# Mutating a minibinder against a D-isomer specific 2-hydroxyacid dehydrogenase-like protein

The target was a D-isomer specific 2-hydroxyacid dehydrogenase-like protein from Pseudomonadota.

Target sequence: MSLSLPKHPILLCTPLAAAAVERLGLFFHVRQAGGSGTMDDEGFYSALAGNAAVLLTGQHCLDAGLLARLPSLKAVCVLGALHPAMDLPALTRRGIRVTRVDAGEECPGLSLGPALEAAEQLIAALGFGRDGWHPAGLVNPEVACGSCC

Starting binder sequence: SKEEAKQEVLDFAKKNNVNIRSAEQQKVLLDVYASNSKEAQKLFLKYAKKILETGKSRKFAKKLKRELKKIGVSKKKIDDLETAVYIVRINAQ

The two are predicted to dock like this:
Amino acid sequence: MSLSLPKHPILLCTPLAAAAVERLGLFFHVRQAGGSGTMDDEGFYSALAGNAAVLLTGQHCLDAGLLARLPSLKAVCVLGALHPAMDLPALTRRGIRVTRVDAGEECPGLSLGPALEAAEQLIAALGFGRDGWHPAGLVNPEVACGSCC
Amino acid sequence: SKEEAKQEVLDFAKKNNVNIRSAEQQKVLLDVYASNSKEAQKLFLKYAKKILETGKSRKFAKKLKRELKKIGVSKKKIDDLETAVYIVRINAQ
Repeated sequence: MSLSLPKHPILLCTPLAAAAVERLGLFFHVRQAGGSGTMDDEGFYSALAGNAAVLLTGQHCLDAGLLARLPSLKAVCVLGALHPAMDLPALTRRGIRVTRVDAGEECPGLSLGPALEAAEQLIAALGFGRDGWHPAGLVNPEVACGSCC
Repeated sequence: SKEEAKQEVLDFAKKNNVNIRSAEQQKVLLDVYASNSKEAQKLFLKYAKKILETGKSRKFAKKLKRELKKIGVSKKKIDDLETAVYIVRINAQ
């Protein structure tokens, strides 16, 4: 996969500290879902479409049915603990790198440390997958995919 | 001077086949590099080159961060330099 010319779209499903948003914006076309990070199910599904990566919290779940509607998705970063119903096997079969960052429960993306870590993991997951590098927060290491172009 | 530092990192990019087509990315690289001490600049070029030679971006970005902390570079400037390293890597030929 090449990030050298067109910016891949990414979706932030929770507010993120401004410095982290600026860092992501150097590499991606950053989209913000719902402003406050919460939206109804249909708005959430619509916003997910067409993105190469998403930033979630533990209140967001990607199940296999939803993943079937998201053919472009390459990376997921979760601020906090993964939703218990998150379909990691389905994400892994798709070659999607799932990372997580330790964060507080309330407004996790507004704390600068976790926010910058999440931005770094998204950049790494989309930009450097074939560099022999594994993101620090990777929860599905078996996802090592030979075709990340 | 800052202009000399900006030219230095442009020359580095050219010599290492790094083609930065985004004006925004180029401005950030130049401004971040030039706003740092010569010692931090040398560490940046050292680890950027290791990344270009090996492709091990996360490993050497973390080592750069560690070395910058040792010489007292502020957290904000370290984060900026790490971003600049990613700009170099993603535009490598």

All structures and binding outcomes here were computed, and none was measured.

## Variant 1: R21K, I51V, K62T

The R21K, I51V, K62T form was predicted to grip the target about as tightly as its parent, the starting design, which was retained. Binder loop residue R21 had rested against target L5, whereas lysine found no lasting partner. Binder positions 51 and 62 stayed outside the interface.

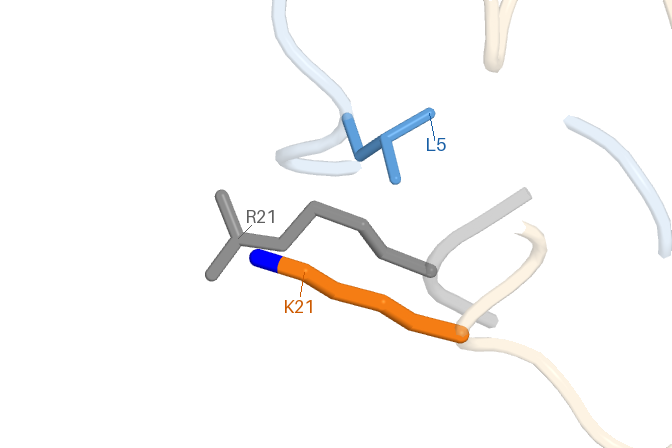
R21K beside target L5, with the old side chain gray, the new one orange and target residues blue. Throughout, dashed lines are the polar contacts of just the one model drawn; the description keeps to bonds found in a majority of the models.

## Variant 2: G55N, D79K, Y86L, I90K

The predicted change in binding for G55N, D79K, Y86L and I90K was a decrease, and no reliable complex emerged. In binder helix 5, Y86 had packed against target F27, E120 and F128 and hydrogen-bonded to E120, while I90 met target L3 and F27. Losing the tyrosine hydroxyl and putting a charge against hydrophobic residues were both plausible costs.

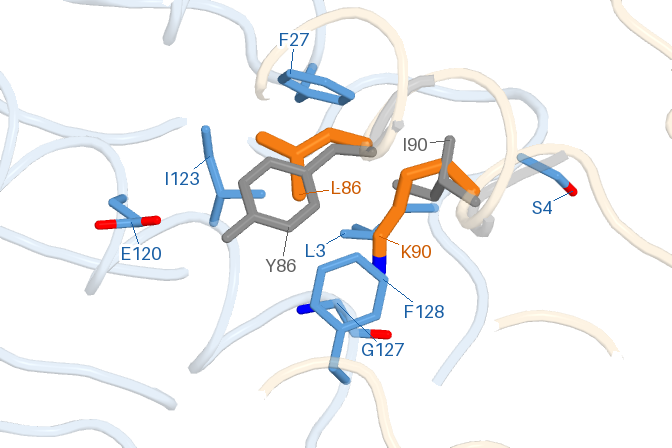
Y86L and I90K overlaid on the parent's pose, near target L3, F27, E120 and F128.

## Variant 3: N17G, R21K, K62T

With N17G, R21K and K62T made, predicted binding stayed about level, and the parent was kept. Binder positions 17 and 62 had no stable contacts before or after. R21K again gave up target L5, suggesting that this contact mattered little in the starting design.

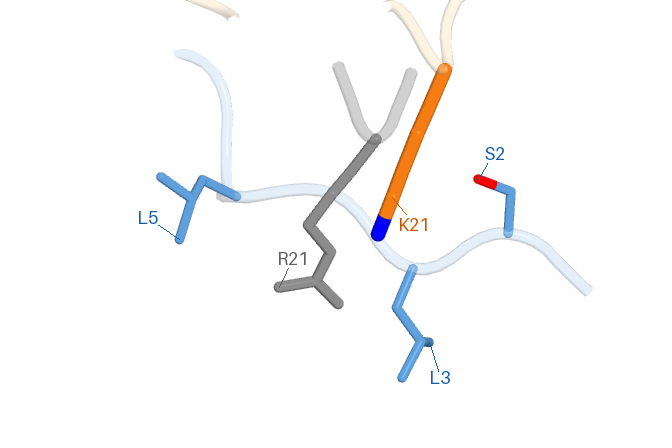
R21K near target S2, L3 and L5.

## Variant 4: Q25E, R58W, R89E, I90N

Following Q25E, R58W, R89E and I90N, the binder was expected to bind less tightly, and its placement was uncertain. R89E reversed a charge that had paired with target D131, and I90N put a polar group where isoleucine had met target L3 and F27. Binder Q25's hydrogen bond to the target L26 backbone and R58's packing against target W133 and A136 were also at risk.

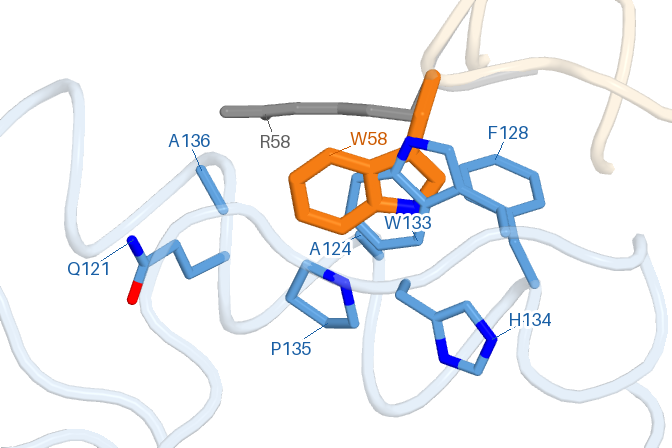
R58W overlaid on the parent's pose, near target F128, W133 and A136.

## Variant 5: S57K, E82A, Y86R, N91T

Together, S57K, E82A, Y86R and N91T weakened predicted affinity, leaving no dependable pose. E82A removed a negative charge close to target E120, which might have helped. However, long cationic side chains replaced binder S57 and Y86, which had both lain against target F128 and hydrogen-bonded to target D131 and E120, respectively. That disruption may have outweighed any relief.

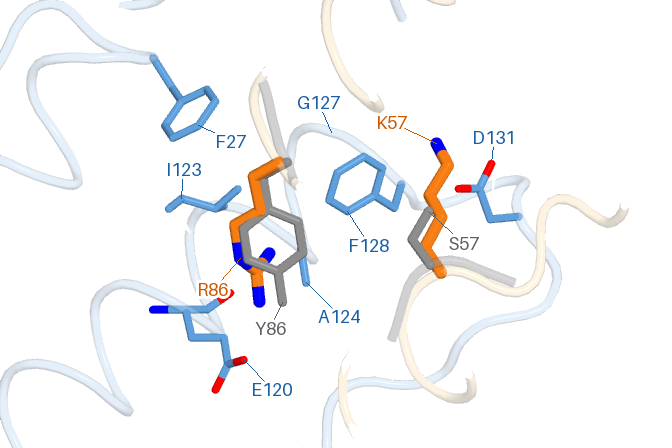
Y86R and S57K overlaid on the parent's pose, near target F27, E120, F128 and D131.

## Variant 6: E3Q, I51V, R58V, I90V

The E3Q, I51V, R58V, I90V form was predicted to grip the target far more tightly, and became the parent. The binder shifted on the target. In helix 4, R58 had lain against target W133 and A136, whereas V58 met target E117. Binder position 90 kept target F27 but exchanged L3 for I123.

Binder positions 3 and 51 made no lasting contacts. Smaller side chains at 58 and 90 may have let the helices settle into a better fit, though no mutation was tested alone.

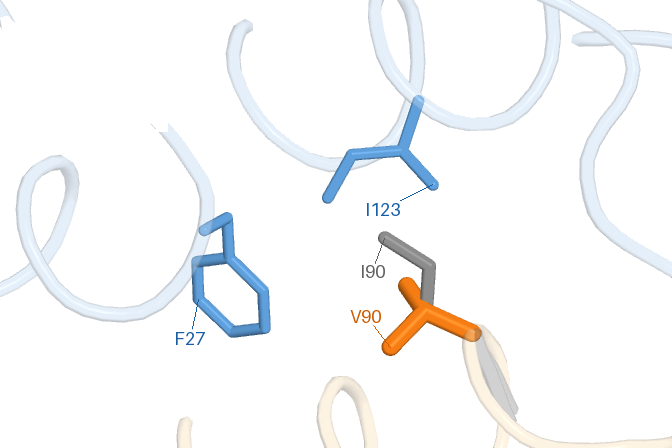
I90V beside target F27 and I123, with the old binder overlaid on the new pose.

## Variant 7: Q25I, E82Y, A92K, Q93S

The computed change in binding for Q25I, E82Y, A92K and Q93S was a large decrease, with no trustworthy pose. In binder helix 2, isoleucine could not reproduce a glutamine side-chain hydrogen bond to the target L26 backbone. Binder E82 had packed against target L116 since the shift, and a tyrosine ring may have crowded that spot.

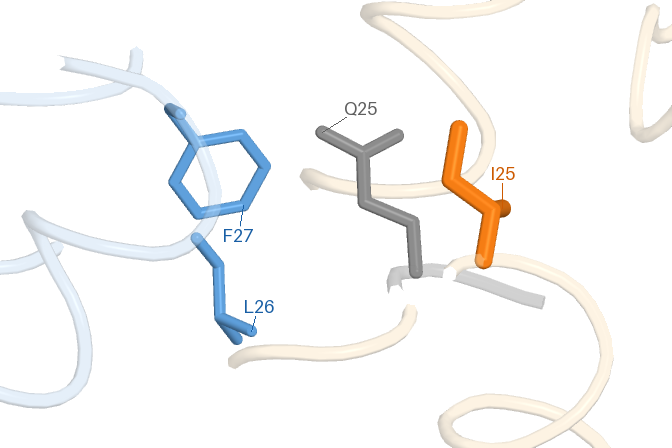
Q25I overlaid on the parent's pose, near target L26 and F27.

## Variant 8: R21K, V58R, V90I

When R21K, V58R and V90I were made, predicted binding fell sharply and the pose became uncertain. This undid the binder valines facing target E117 (V58) and target F27 and I123 (V90). R21K had been tolerated in the starting design, so one or both reversions seemed the likelier cause.

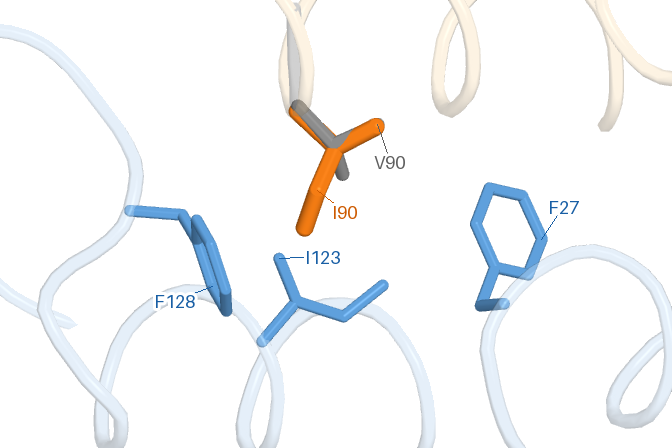
V90I overlaid on the parent's pose, near target F27, I123 and F128.

## Variant 9: N16I, N17W, L52Q, R89K

After N16I, N17W, L52Q and R89K, the binder was expected to bind much less tightly and could not be placed reliably. Binder R89 had formed a salt bridge with target E120, hydrogen-bonded to the target F128 backbone and lain against target W133. Lysine kept the charge but lacked the flat guanidinium group that probably supported these contacts together. The other mutated positions had little or no target contact.

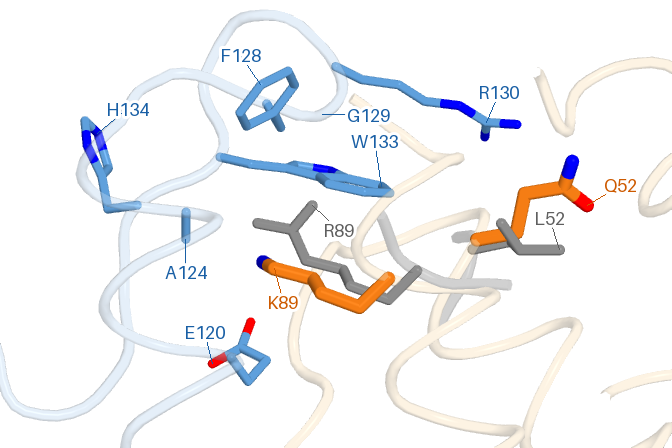
R89K and L52Q overlaid on the parent's pose, near target E120, F128, R130 and W133.

## Variant 10: Q41R, K63E, V90I

Q41R, K63E and V90I improved predicted affinity, and this variant became the parent. Binder I90 kept valine's contacts with target F27 and I123 and also reached E120. The pose shifted again, adding packing of binder Q25, T83 and Y86 against target L26, R23 and E117, respectively.

Isoleucine's extra carbon may have filled the site better, although the charge changes at binder positions 41 and 63, both outside the interface, could have contributed. In hindsight, V58R looked the likelier liability in variant 8.

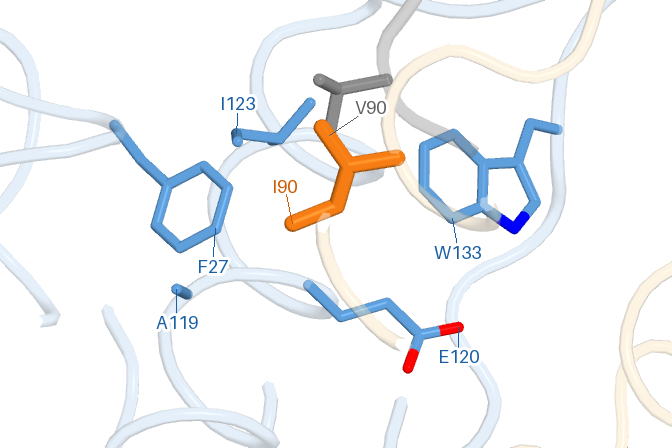
V90I among target F27, A119, E120, I123 and W133.

## Variant 11: I20Q, E24L, R89A

The I20Q, E24L, R89A form was predicted to grip far less tightly, with no convincing pose. It removed the charges behind the salt bridges from binder E24 to target K7 and from binder R89 to target E120. Alanine was probably also too short to reach target W133. Binder I20 had made no stable contact.

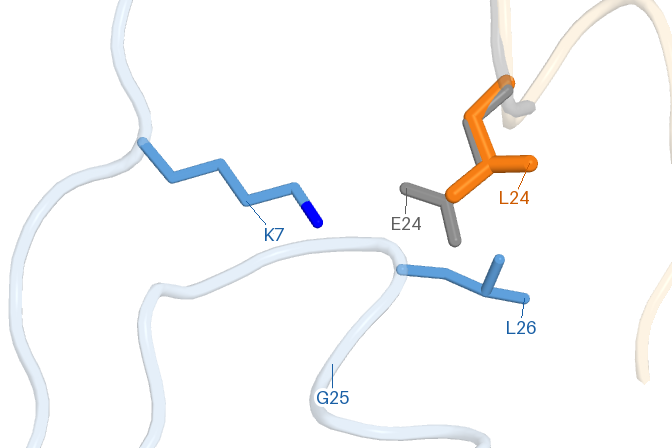
E24L overlaid on the parent's pose, near target K7, G25 and L26.

## Variant 12: R21I, Q25N, T54S

For R21I, Q25N and T54S, the modelled change in binding was a large decrease, and the complex was poorly defined. Binder Q25 had hydrogen-bonded to the target L26 backbone while packing against L26 and F27. Asparagine, one carbon shorter, may have lacked the reach. R21I also altered the residue touching target L5.

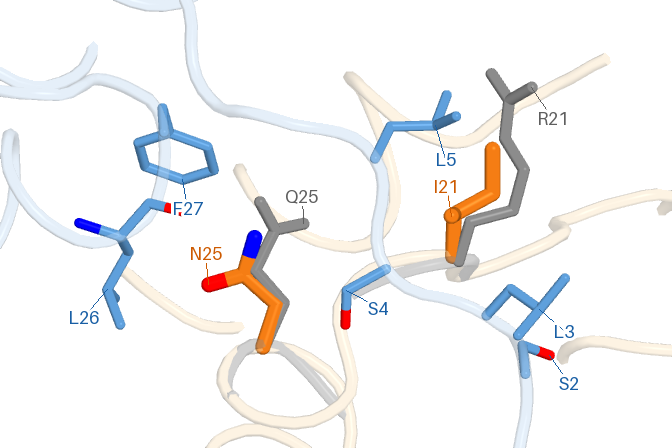
Q25N and R21I overlaid on the parent's pose, near target L5, L26 and F27.

## Variant 13: R21F, E24L, Q93M

Making R21F, E24L and Q93M sent predicted binding steeply down and left the pose unresolved. Leucine could not pair with target K7, and phenylalanine may have fitted poorly beside target L5. Binder Q93 had hydrogen-bonded to target R130 through backbone, making its side chain a less obvious cause.

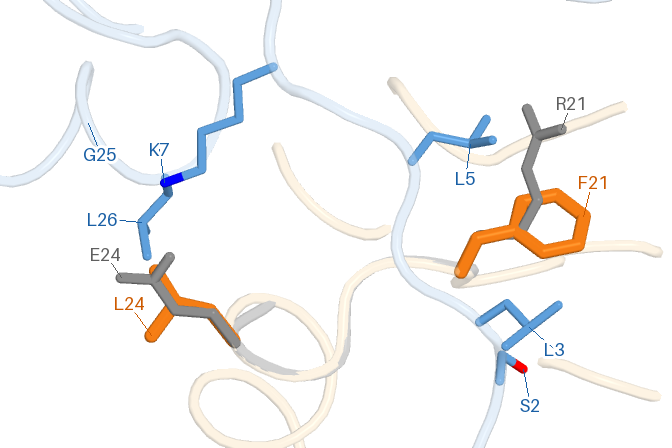
E24L and R21F overlaid on the parent's pose, near target L5, K7 and L26.

## Variant 14: R21M, D79Y, T83I, R89K

Following R21M, D79Y, T83I and R89K, much looser binding was predicted, without a reliable pose. In binder helix 5, T83I removed the hydroxyl suited to hydrogen bonding with target R23, and D79Y added bulk beside target L112. R89K, shared with variant 9, again came under suspicion, but the effects could not be separated.

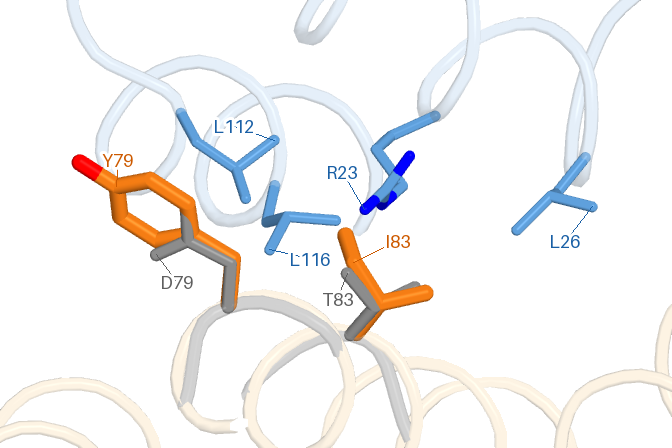
T83I and D79Y overlaid on the parent's pose, near target R23, L112 and L116.

## Variant 15: N19S, E24L, A92V

N19S, E24L and A92V greatly weakened predicted affinity and gave no credible pose. Binder N19 had no lasting partner, and A92 only grazed target R130. The lost salt bridge from binder E24 to target K7 was therefore the simplest explanation, even though leucine might have suited neighboring target L26.

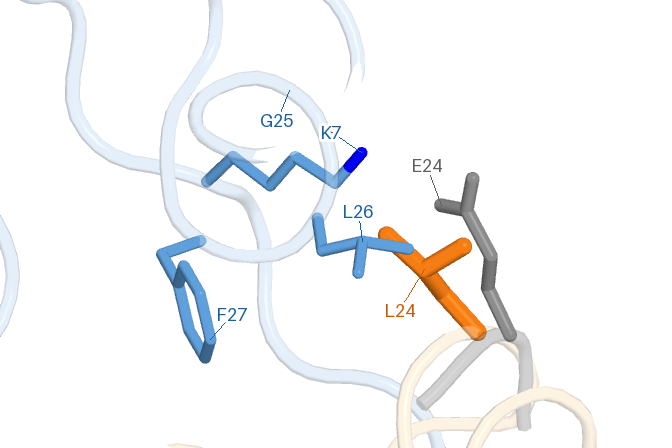
E24L overlaid on the parent's pose, near target K7, L26 and F27.

## Variant 16: Q25I, E82K, I90T

The Q25I, E82K, I90T form was modelled as gripping far less tightly, and its position was uncertain. I90T put a smaller, polar side chain against target F27 and I123. Q25I again removed the amide facing the target L26 backbone, and E82K reversed a charge beside target L116. Any of these could have contributed.

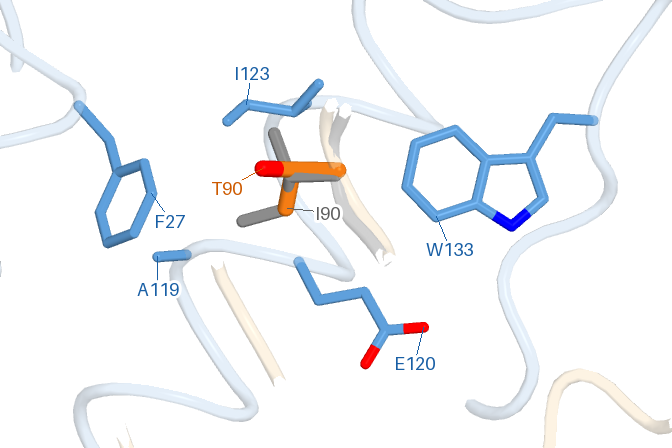
I90T overlaid on the parent's pose, near target F27, E120 and I123.

## Variant 17: E24L, S57T, E82D, I87V

The predicted change in binding for E24L, S57T, E82D and I87V was a large decrease, with no settled pose. E24L once more removed the charge paired with target K7. The other mutations were conservative, but each altered a contact: binder S57 had hydrogen-bonded to target E120, while binder E82 and I87 had packed against target L116 and F27, respectively.

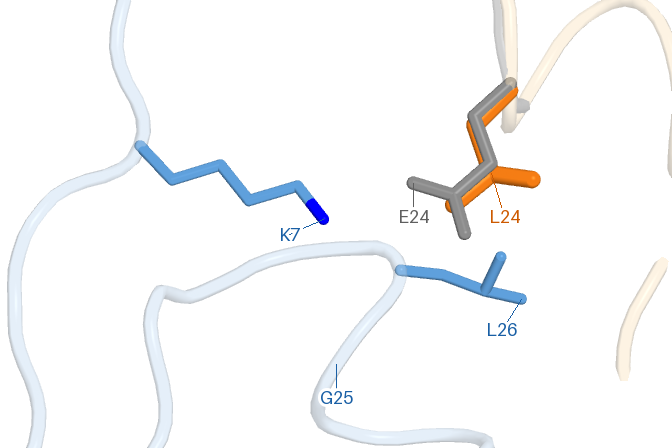
E24L overlaid on the parent's pose, beside target K7, G25 and L26.

## Variant 18: R21E, I87V, Q93K

With R21E, I87V and Q93K in place, predicted binding dropped far below the parent's. Binder E21 lost target L5, and binder K93 lost the backbone hydrogen bond to target R130. Binder V87 no longer reached target F27 and only brushed L116. These losses, spread across the interface, may have added up.

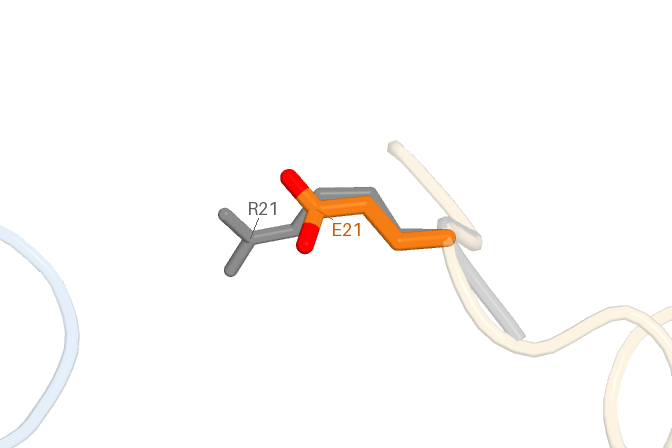
R21E with the old binder overlaid on the new pose, and no target residue close enough to draw.

## The final design and what the target favored

Variant 10 was the best design, predicted to bind far better than the start. It carried E3Q, Q41R, I51V, R58V and K63E, with position 90 back at isoleucine.

Final binder sequence: SKQEAKQEVLDFAKKNNVNIRSAEQQKVLLDVYASNSKEARKLFLKYAKKVLETGKSVKFAKELKRELKKIGVSKKKIDDLETAVYIVRINAQ

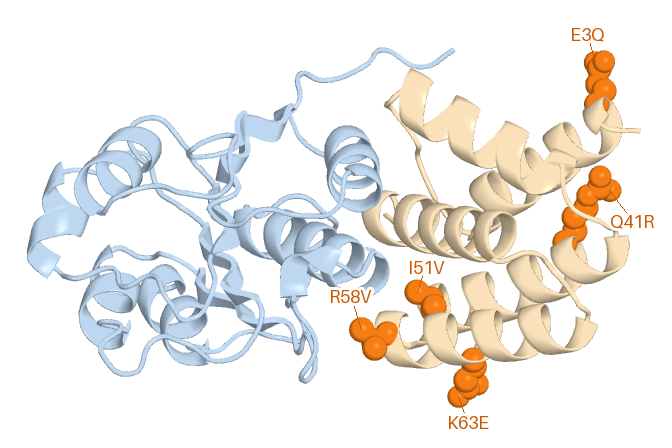
The final complex, with the target pale blue, the binder pale orange and side chains that differ from the start as orange spheres.

The predictions favored an interface carried mainly by binder helix 5. Hydrophobic I87 and I90 covered target F27, with I90 extending to target I123, and aromatic Y86 lay across target L116, E117 and E120. Binder D79 and E82 packed against target L112 and L116, respectively. Polar partners matched the target's charges: binder D80 and T83 engaged target R23, while binder R89 paired with target E120 and leaned on W133.

In binder helix 2, the predictions favored acidic E24 opposite target K7 and the long amide of Q25 at the target L26 backbone. In helix 4, they favored small side chains, with S57 hydrogen-bonding to target E120 and V58 against target E117.

The predictions disfavored binders with leucine at 24, replacements for Q25 or Y86, polar residues at 90, bulky residues at 58, or even lysine in place of R89. Every variant combined several mutations, so these preferences remained inferences from recurring patterns.